Designing a nanobody against Myxococcia archease

A helical arginine surrounded by acidic side chains marked this site on the target, archease from Myxococcia. No experiments stood behind the structures or binding outcomes here; both were predictions.

Target sequence: MSGRGHRPLEHTADLAVELWAPDEASLLVEGARALVELLTDGAELHGSAERPVELEALDPEDRLVRWLGEVLFLASTEGFLVTDAALELAGSSLRGTMRGEPGATARLRSEIKAVTYHDLQLTRGPEGYRARVVFDV

Starting nanobody: QVKLEESGGGLVQAGRSLRLSCAASEHLSGIPRMGWFRQAPGKERESVAVINMEEDKKSYADSVKGRFTISRDNAKKTLYLQMNSLKPEDTAVYYCAASTRYSRGRLSWGQGTQVTVSS

Folding the sequences together gives this model.
């Protein structure tokens, strides 16, 4: 059975999210959606533009953090707010296309300084992938 | 930019051990994560072992669990891979890699060291 989603982890000292998805690529997309939702306080976005993405990472946990770091970078520096992505994962490599709303700086409501490796969790279970990511605010 | 240099590879009989070293140009405490990859001829480069520097958490590919150990010596700026009970299937070029903080960048890679395991 497949399922995907995200939710903020409430009542913690740090800002964090829980993610779940049937596969790793979908988990990365859910992570991007969760991060952008936090940055915009859940604004409705229109993914009218596409951008390429290419990254290297050491393992799936590193890939999650580095992917979310790219999403955060684009949001904070260019106002490109990711809404979806088509990602291909091979070896150390992540490649694909991001979809997002361009020039959307006015939608930002919250500041996140960094995506961290702190208490990073990524597990594969019978129901797919689950992860916990902590952000620096 | 961190520079990485592997050493310790060579020809070794199956069942024996080798220890690979990866000398870094920078203090390891400033590098969030490091790891070892290997690439056999005609195959894709694959992750072997990874260490999270801050939490000292280690992970291994299933094919090497219980046989390989990743470790570090901060004073020497060196990452290690202890490879015990070597099998011919472990024959590959072994690469050290470091994750950088630049989100759009590549990993920092060493040039590799050959490990050949004879039966």
């Amino acid at each position: 059975m497949s399922g995907r989603g995200h939710r903020p982890l409430e009542h913690t000292a740090d800002l964090a999210v829980e993610l779940w998805a049937p596969d790793e690529a979908s988990l990365l997309v859910e992570g991007a959606r969760a991060l952008v939702e936090l940055l915009t306080d859940g604004a409705e976005l229109h993914g009218s533009a596409e951008r390429p993405v290419e990254l290297e990472a050491l393992d799936p946990e590193d890939r999650l953090v580095r992917w979310l770091g790219e999403v955060l970078f684009l949001a904070s520096t260019e106002g490109f707010l990711v809404t979806d992505a088509a990602l291909e994962l091979a070896g150390s490599s992540l490649r694909g296309t991001m979809r997002g709303e361009p020039g959307a700086t006015a939608r930002l409501r919250s500041e996140i300084k960094a995506v961290t490796y702190h208490d990073l969790q990524l597990t594969r279970g019978p129901e797919g992938y689950r992860a916990r990511v902590v952000f620096d605010v | 930019q961190v520079k990485l240099e592997e050493s310790g590879g060579g020809l070794v009989q199956a069942g024996r051990s080798l220890r690979l070293s990866c000398a870094a140009s920078e203090h390891l405490s400033g590098i969030p994560r490091m790891g070892w990859f290997r690439q056999a001829p005609g195959k894709e480069r694959e992750s072997v072992a990874v260490i999270n520097m801050e939490e000292d958490k280690k992970s291994y590919a299933d094919s090497v669990k219980g046989r390989f150990t990743i470790s570090r010596d901060n004073a020497k700026k060196t990452l290690y891979l202890q490879m015990n009970s070597l099998k011919p299937e472990d024959t590959a070029v072994y690469y050290c890699a470091a994750s950088t903080r630049y989100s759009r960048g590549r990993l920092s890679w060493g040039q590799g060291t050959q490990v050949t395991v004879s039966s």

Numbering ran sequentially along each chain, without an antibody scheme. Initially, the binder's CDR3 loop hydrogen-bonded to that arginine, Arg66, while binder Phe37, Val50, Ser99 and Leu107 surrounded target Leu58. All mutations were in the binder, and each mutant was compared with the parent sequence, the best design up to that point.

1. Given Arg33 to Phe and Leu107 to Met, the binder was predicted to bind far worse. In CDR1, Arg33 had formed salt bridges with target Asp59, Glu61 and Asp62, which phenylalanine could not do, and Leu107 had lain along target Glu56 through Leu58. No reliable complex emerged to show which change mattered.

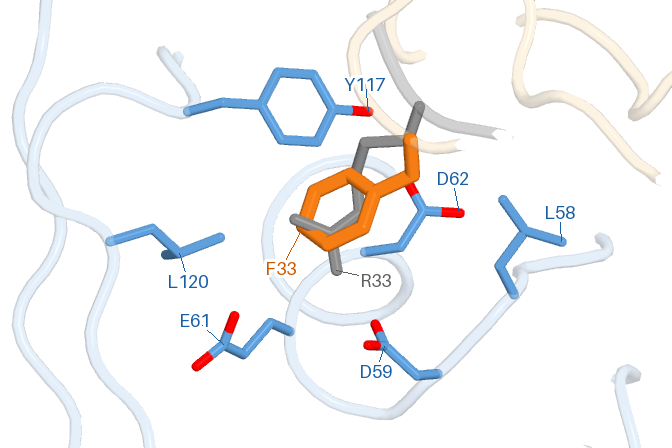
Arg33 to Phe, old side chain gray and new orange, with target residues including Asp59, Glu61 and Asp62 in blue. Dashes in these pictures mark polar contacts in a single prediction; the text counts only contacts that most of the models share.

2. Gly35 to Gln, Ala97 to Phe and Arg104 to Tyr greatly weakened predicted binding. Gln35 and Phe97 pressed against target Leu58, while Tyr104 kept contact with target Phe73 but lost the salt bridge to Glu70. The binder shifted, possibly because of crowding around Leu58.

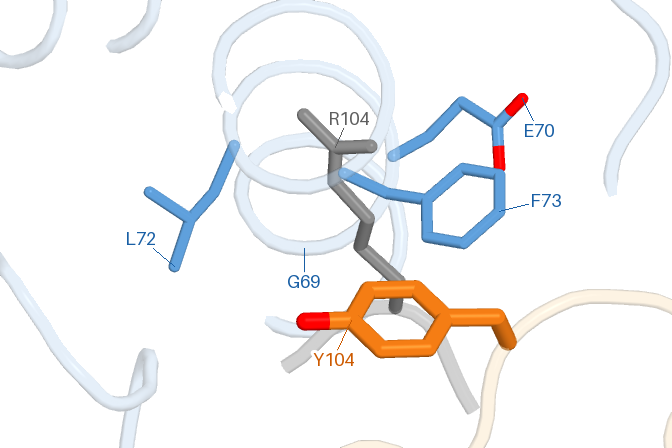
Arg104 to Tyr near target Glu70 and Phe73, with the old binder overlaid on the new pose.

3. The prediction for Ser99 to Ala and Thr100 to Ser was a neutral change, and the parent sequence stayed. Ala99 still rested on target Leu58 but lost hydrogen bonds to Asp62 and Arg66, and position 100 lost its backbone bond to Arg66. Those bonds apparently contributed little here.

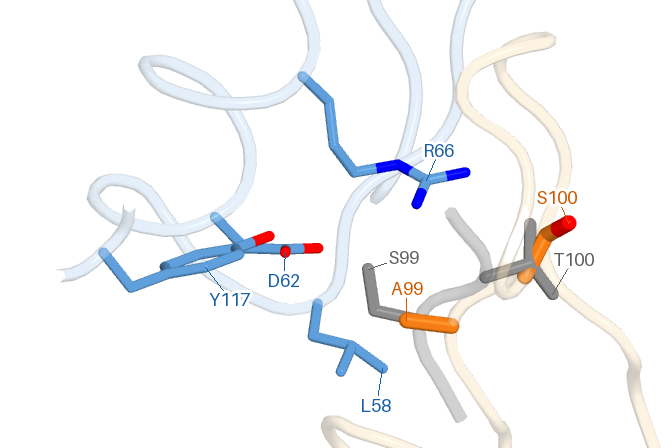
Ser99 to Ala and Thr100 to Ser near target Asp62 and Arg66.

4. Next came Asn52 to Ile, Ser103 to Asn and Gly105 to Arg. They helped predicted binding and were carried forward. Where glycine had offered little, Arg105 contacted target Leu55, paired backbones with Glu56 and formed a salt bridge with Glu70. Asn103 gained a backbone bond to target Arg66, while Ile52 only grazed the surface. The CDR3 gains plausibly outweighed losses elsewhere.

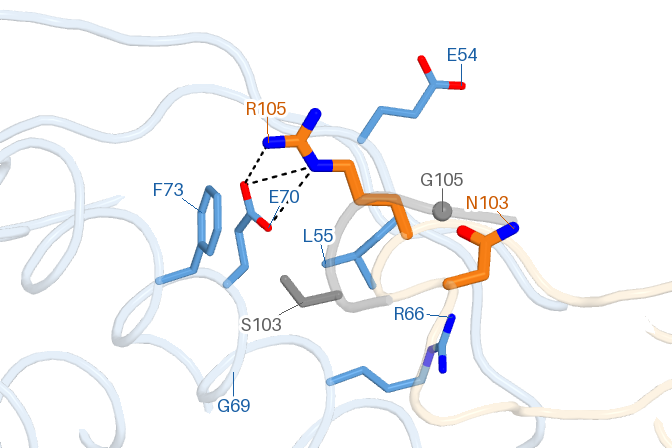
Gly105 to Arg and Ser103 to Asn near target Leu55, Arg66 and Glu70.

5. With Gly35 to Trp, Arg105 to Gln and Arg106 to Ser, binding was expected to be far poorer. The arginines had paired with target Glu70 and Glu54, respectively, and tryptophan added bulk near Leu58. Either change might explain why the binder could not be placed reliably.

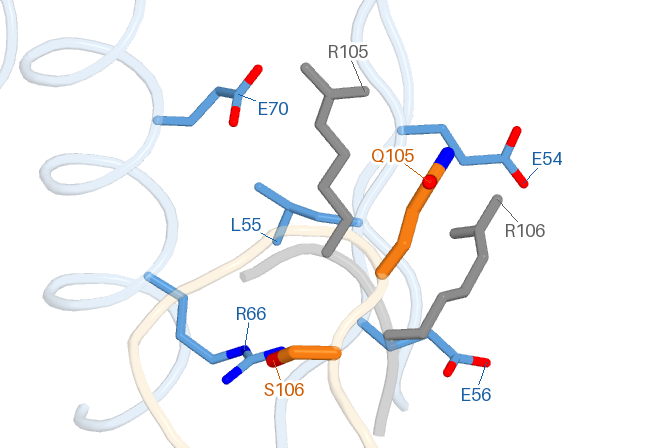
Arg105 to Gln and Arg106 to Ser, overlaid on the earlier pose near target Glu54 and Glu70.

6. Given Gly35 to Phe, Glu55 to Lys and Arg105 to Ile, the nanobody was predicted to bind much worse. Its placement was uncertain. Binder Glu55 had lacked a steady contact, so suspicion fell on the ring near target Leu58 and the charge removed opposite Glu70.

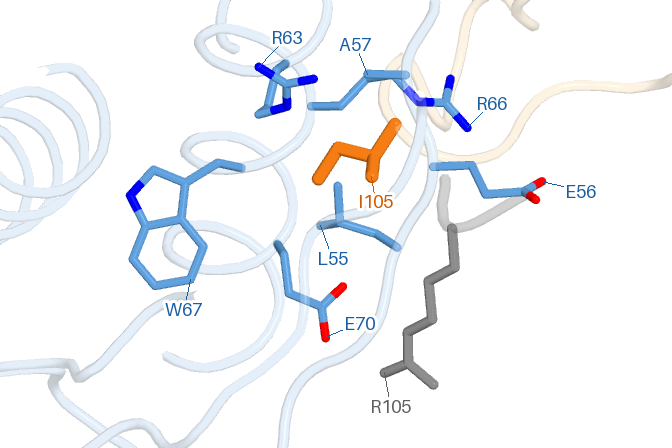
Arg105 to Ile, overlaid on the earlier pose near target Leu55 and Glu70.

7. For Ser99 to Tyr and Arg106 to Leu, the computed verdict was a large setback, without a dependable structure. Tyrosine may not have fitted serine's place among target Leu58, Asp62 and Arg66, and leucine could not replace the salt bridge to Glu54.

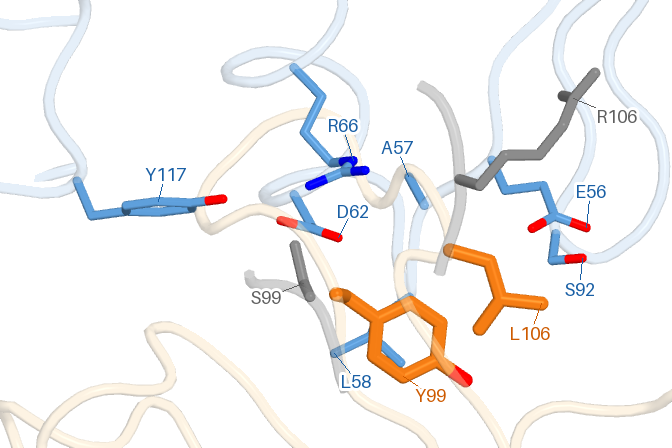
Ser99 to Tyr and Arg106 to Leu, overlaid on the earlier pose near target Leu58 and Arg66.

8. This mutant combined Arg33 to Ile, Gly35 to Arg and Ser99 to Arg. It badly hurt predicted binding, leaving the complex unresolved. Long, charged side chains replaced two small residues beside hydrophobic target Leu58, probably a poor fit, and isoleucine could not pair with target Asp59 or Glu61.

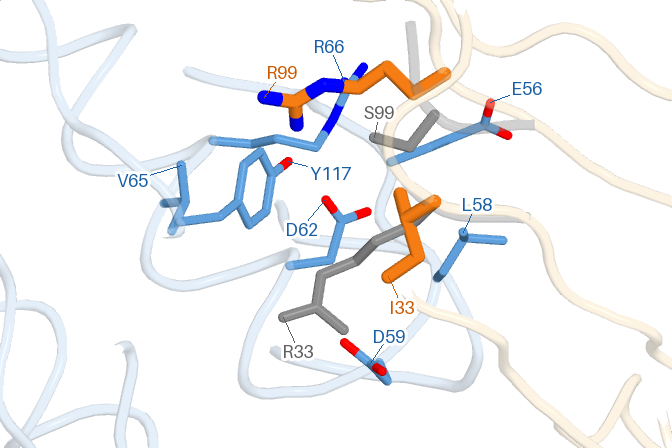
Ser99 to Arg and Arg33 to Ile, overlaid on the earlier pose near target Leu58 and Asp62.

9. With Asn103 to Gly, Arg105 to Asp and Arg106 to His, modelled binding was far poorer. Salt bridges to target Glu70 and Glu54 vanished, as did several hydrogen bonds to Arg66, although the Asp105 backbone made one. A negative charge probably suited this acidic patch badly.

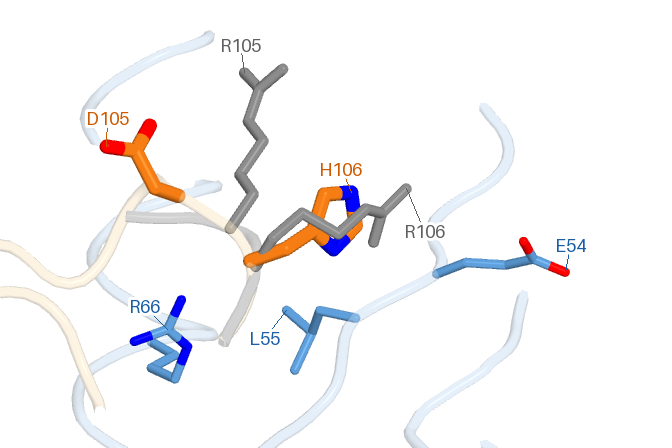
Arg105 to Asp and Arg106 to His near target Glu54 and Arg66, with the old binder overlaid on the new pose.

10. Gly35 to Arg, Arg104 to Lys and Arg106 to Glu sharply weakened predicted binding. Lysine preserved the charge that had faced target Glu70, but Glu106 may have repelled target Glu54, and Arg35 may have crowded Leu58. No trustworthy structure was available to check.

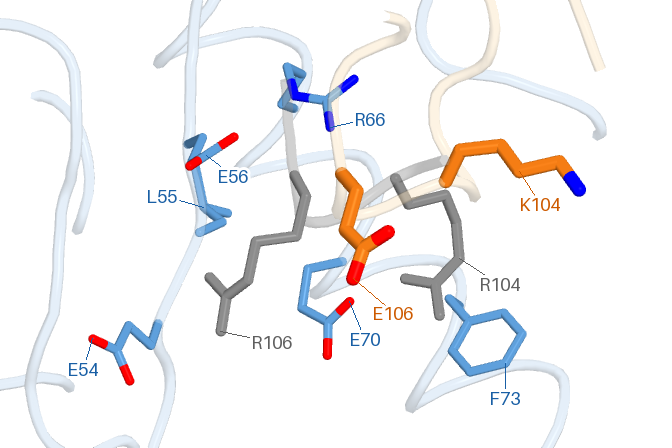
Arg104 to Lys and Arg106 to Glu near target Glu54, Glu70 and Phe73.

11. Pro32 to Ser and Asn103 to Val amounted to a predicted setback. Both new residues leaned on target Tyr117, and valine added packing against Val65 and Arg66. However, binder Arg105 lost its bonds to target Glu56 and Glu70, suggesting that local gains came at the neighboring residue's expense.

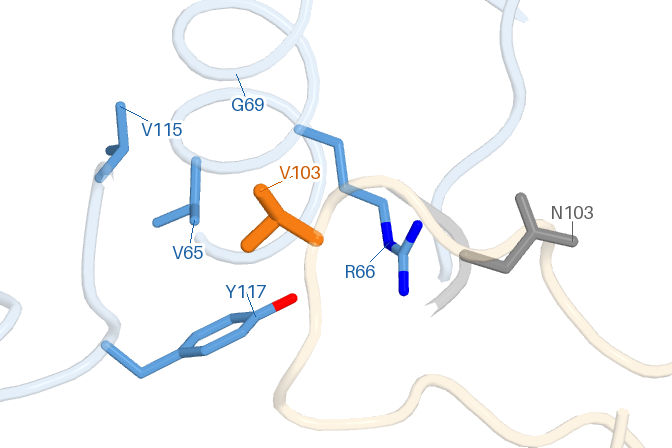
Asn103 to Val near target Val65, Arg66 and Tyr117, with the old binder overlaid on the new pose.

12. Then came Ser99 to Lys, Arg104 to Gly and Arg105 to Leu, which hurt modelled binding severely. Lys99 paired with target Asp62 but brought positive charge near Arg66. Positions 104 and 105 kept their backbone bonds, yet lost both salt bridges to target Glu70 and the Phe73 contact, probably a heavy cost.

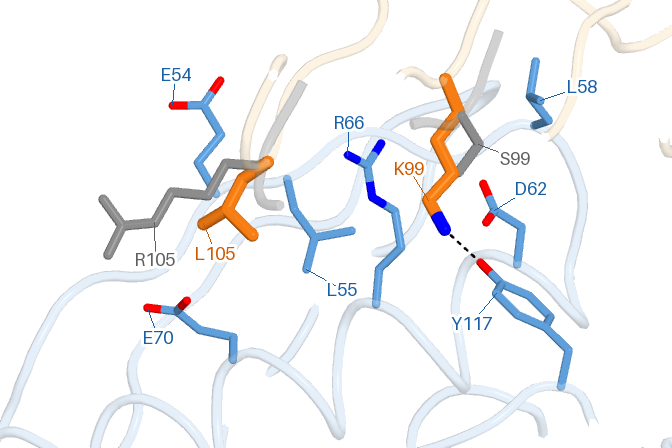
Arg105 to Leu and Ser99 to Lys near target Asp62, Arg66 and Glu70.

13. With Ile52 to Thr and Arg106 to Lys, predicted binding was better, and this became the parent sequence. Lys106 lost the salt bridge to target Glu54 but kept its backbone bond to Arg66, while Thr52 only brushed target Tyr117. The gain may have been indirect, since binder Ser47 and Val50 regained target Leu58 and Arg33 recovered its bridge to target Asp62.

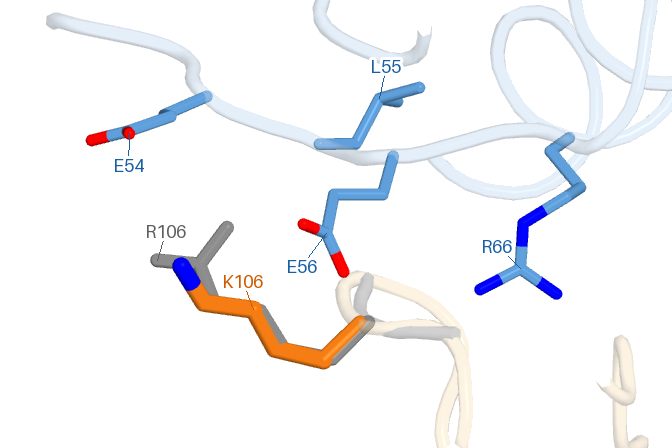
Arg106 to Lys near target Glu54, Glu56 and Arg66.

14. Given Arg33 to Ala, Met34 to Phe and Thr52 to Ile, the binder was expected to bind better, and all three were kept. In CDR2, Ile52 now settled against target Tyr117, a reasonable hydrophobic match. Phe34, like methionine, hardly reached target Leu58. Ala33 gave up the salt bridges to target Asp59, Glu61 and Asp62, so the contacts did not fully explain the gain.

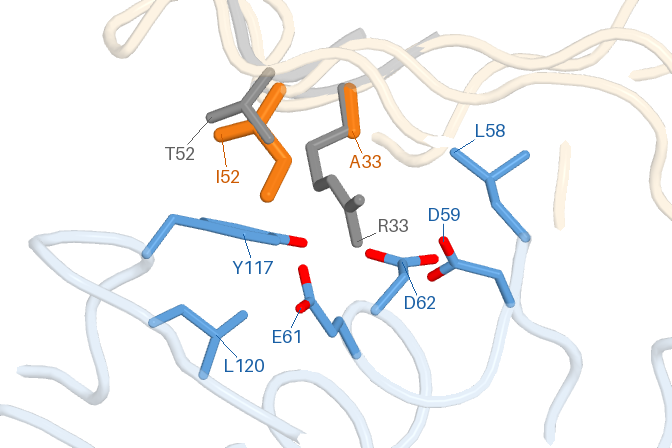
Arg33 to Ala and Thr52 to Ile near target Asp62 and Tyr117.

15. Gly35 to Leu and Lys106 to Gln greatly weakened computed binding and left no convincing complex. Lys106 had held target Arg66 through its backbone, which glutamine could also supply, so lost charge or bulk near target Leu58 seemed likelier causes.

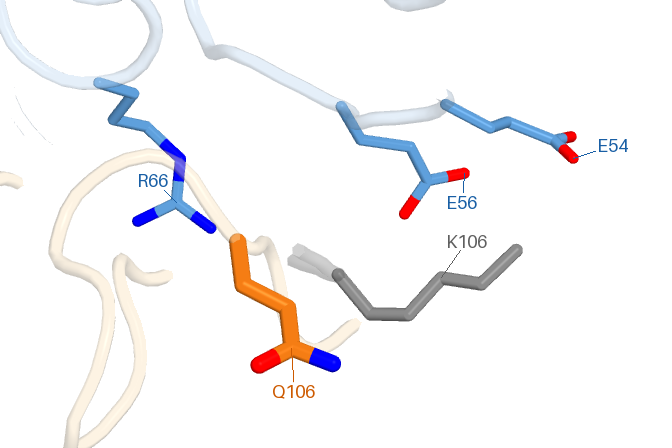
Lys106 to Gln, overlaid on the earlier pose near target Glu56 and Arg66.

16. For Ala33 to Arg, Ser99 to Ala and Asn103 to Asp, the prediction was a setback. Arg33 regained target Asp62 but sat near positive Arg66, and it contacted Tyr117, perhaps displacing binder Pro32 and Ile52, which lost that ring. Ala99 dropped serine's hydrogen bonds, while Asp103 kept its backbone bond.

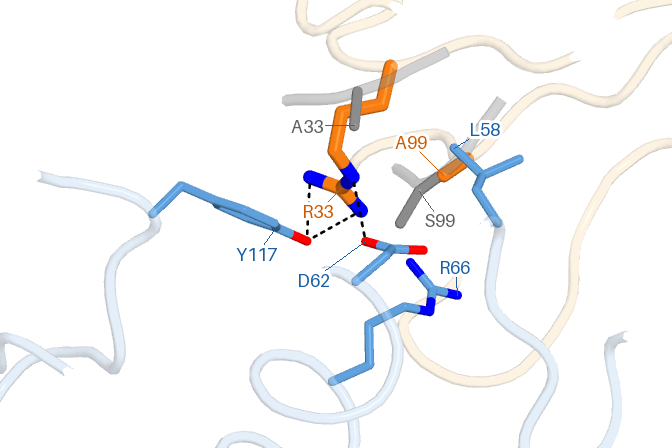
Ser99 to Ala and Ala33 to Arg near target Asp62, Arg66 and Tyr117.

17. This mutant carried Pro32 to Leu, Lys57 to Ile and Arg105 to Leu. It hurt predicted binding. Leu32 retained target Tyr117, but Ile57 lost lysine's bonds to target Glu61 and the Leu120 backbone. Leu105 touched target Glu70 without a salt bridge, suggesting that packing could not replace charge pairing.

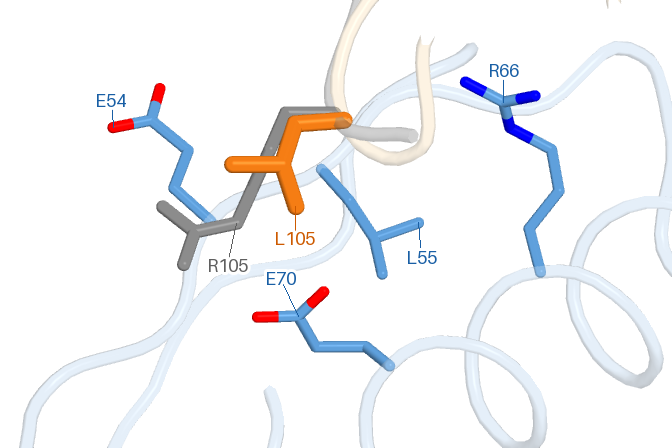
Arg105 to Leu near target Leu55 and Glu70.

18. With Gly35 to Lys and Ser99 to Trp, binding was expected to be far poorer. No credible arrangement emerged. Both mutations put large side chains beside target Leu58, and tryptophan removed the hydroxyl suited to Asp62 and Arg66. Crowding was the simplest inference.

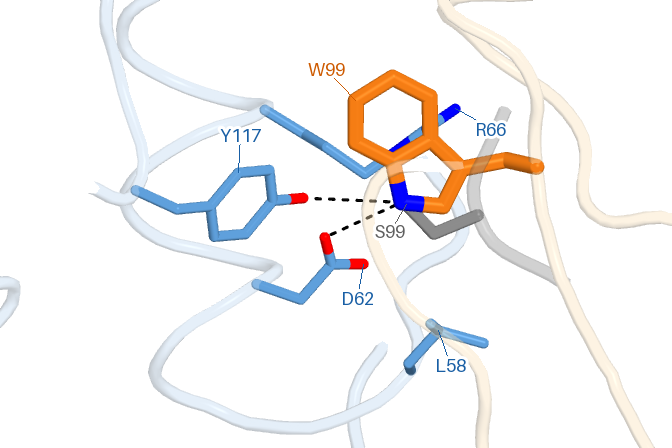
Ser99 to Trp near target Leu58, Asp62 and Arg66.

The best design was mutant 14, predicted to bind far better than the start, with a confidently modelled interface. It carried Arg33 to Ala, Met34 to Phe, Asn52 to Ile, Ser103 to Asn, Gly105 to Arg and Arg106 to Lys.

Final sequence: QVKLEESGGGLVQAGRSLRLSCAASEHLSGIPAFGWFRQAPGKERESVAVIIMEEDKKSYADSVKGRFTISRDNAKKTLYLQMNSLKPEDTAVYYCAASTRYNRRKLSWGQGTQVTVSS

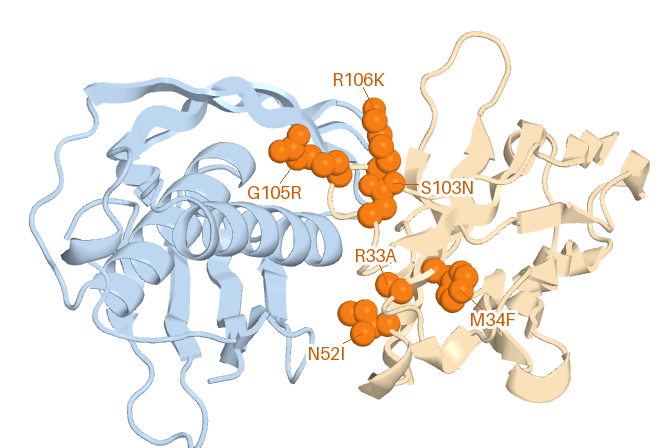
The final complex, target pale blue and binder pale orange, with side chains changed from the start as orange spheres.

Although no mutation was tested alone, the predictions favored a positive CDR3. Binder Arg104 and Arg105 paired with target Glu70, position 106 carried lysine or arginine, and the loop's backbone hydrogen-bonded to target Arg66 and Glu56. They also favored hydrophobic binder residues, with Phe37, Val50 and Leu107 around target Leu58, and Pro32 and Ile52 against target Tyr117. Binder Lys57 and Trp109 added polar links to target Glu61 and Glu56, whereas the salt bridges of Arg33 were dispensable in the final setting.

The changes to avoid were removing positive charge from binder positions 104 to 106 and adding bulk beside target Leu58. Every mutant that replaced binder Gly35 or enlarged Ser99 was predicted to bind far worse.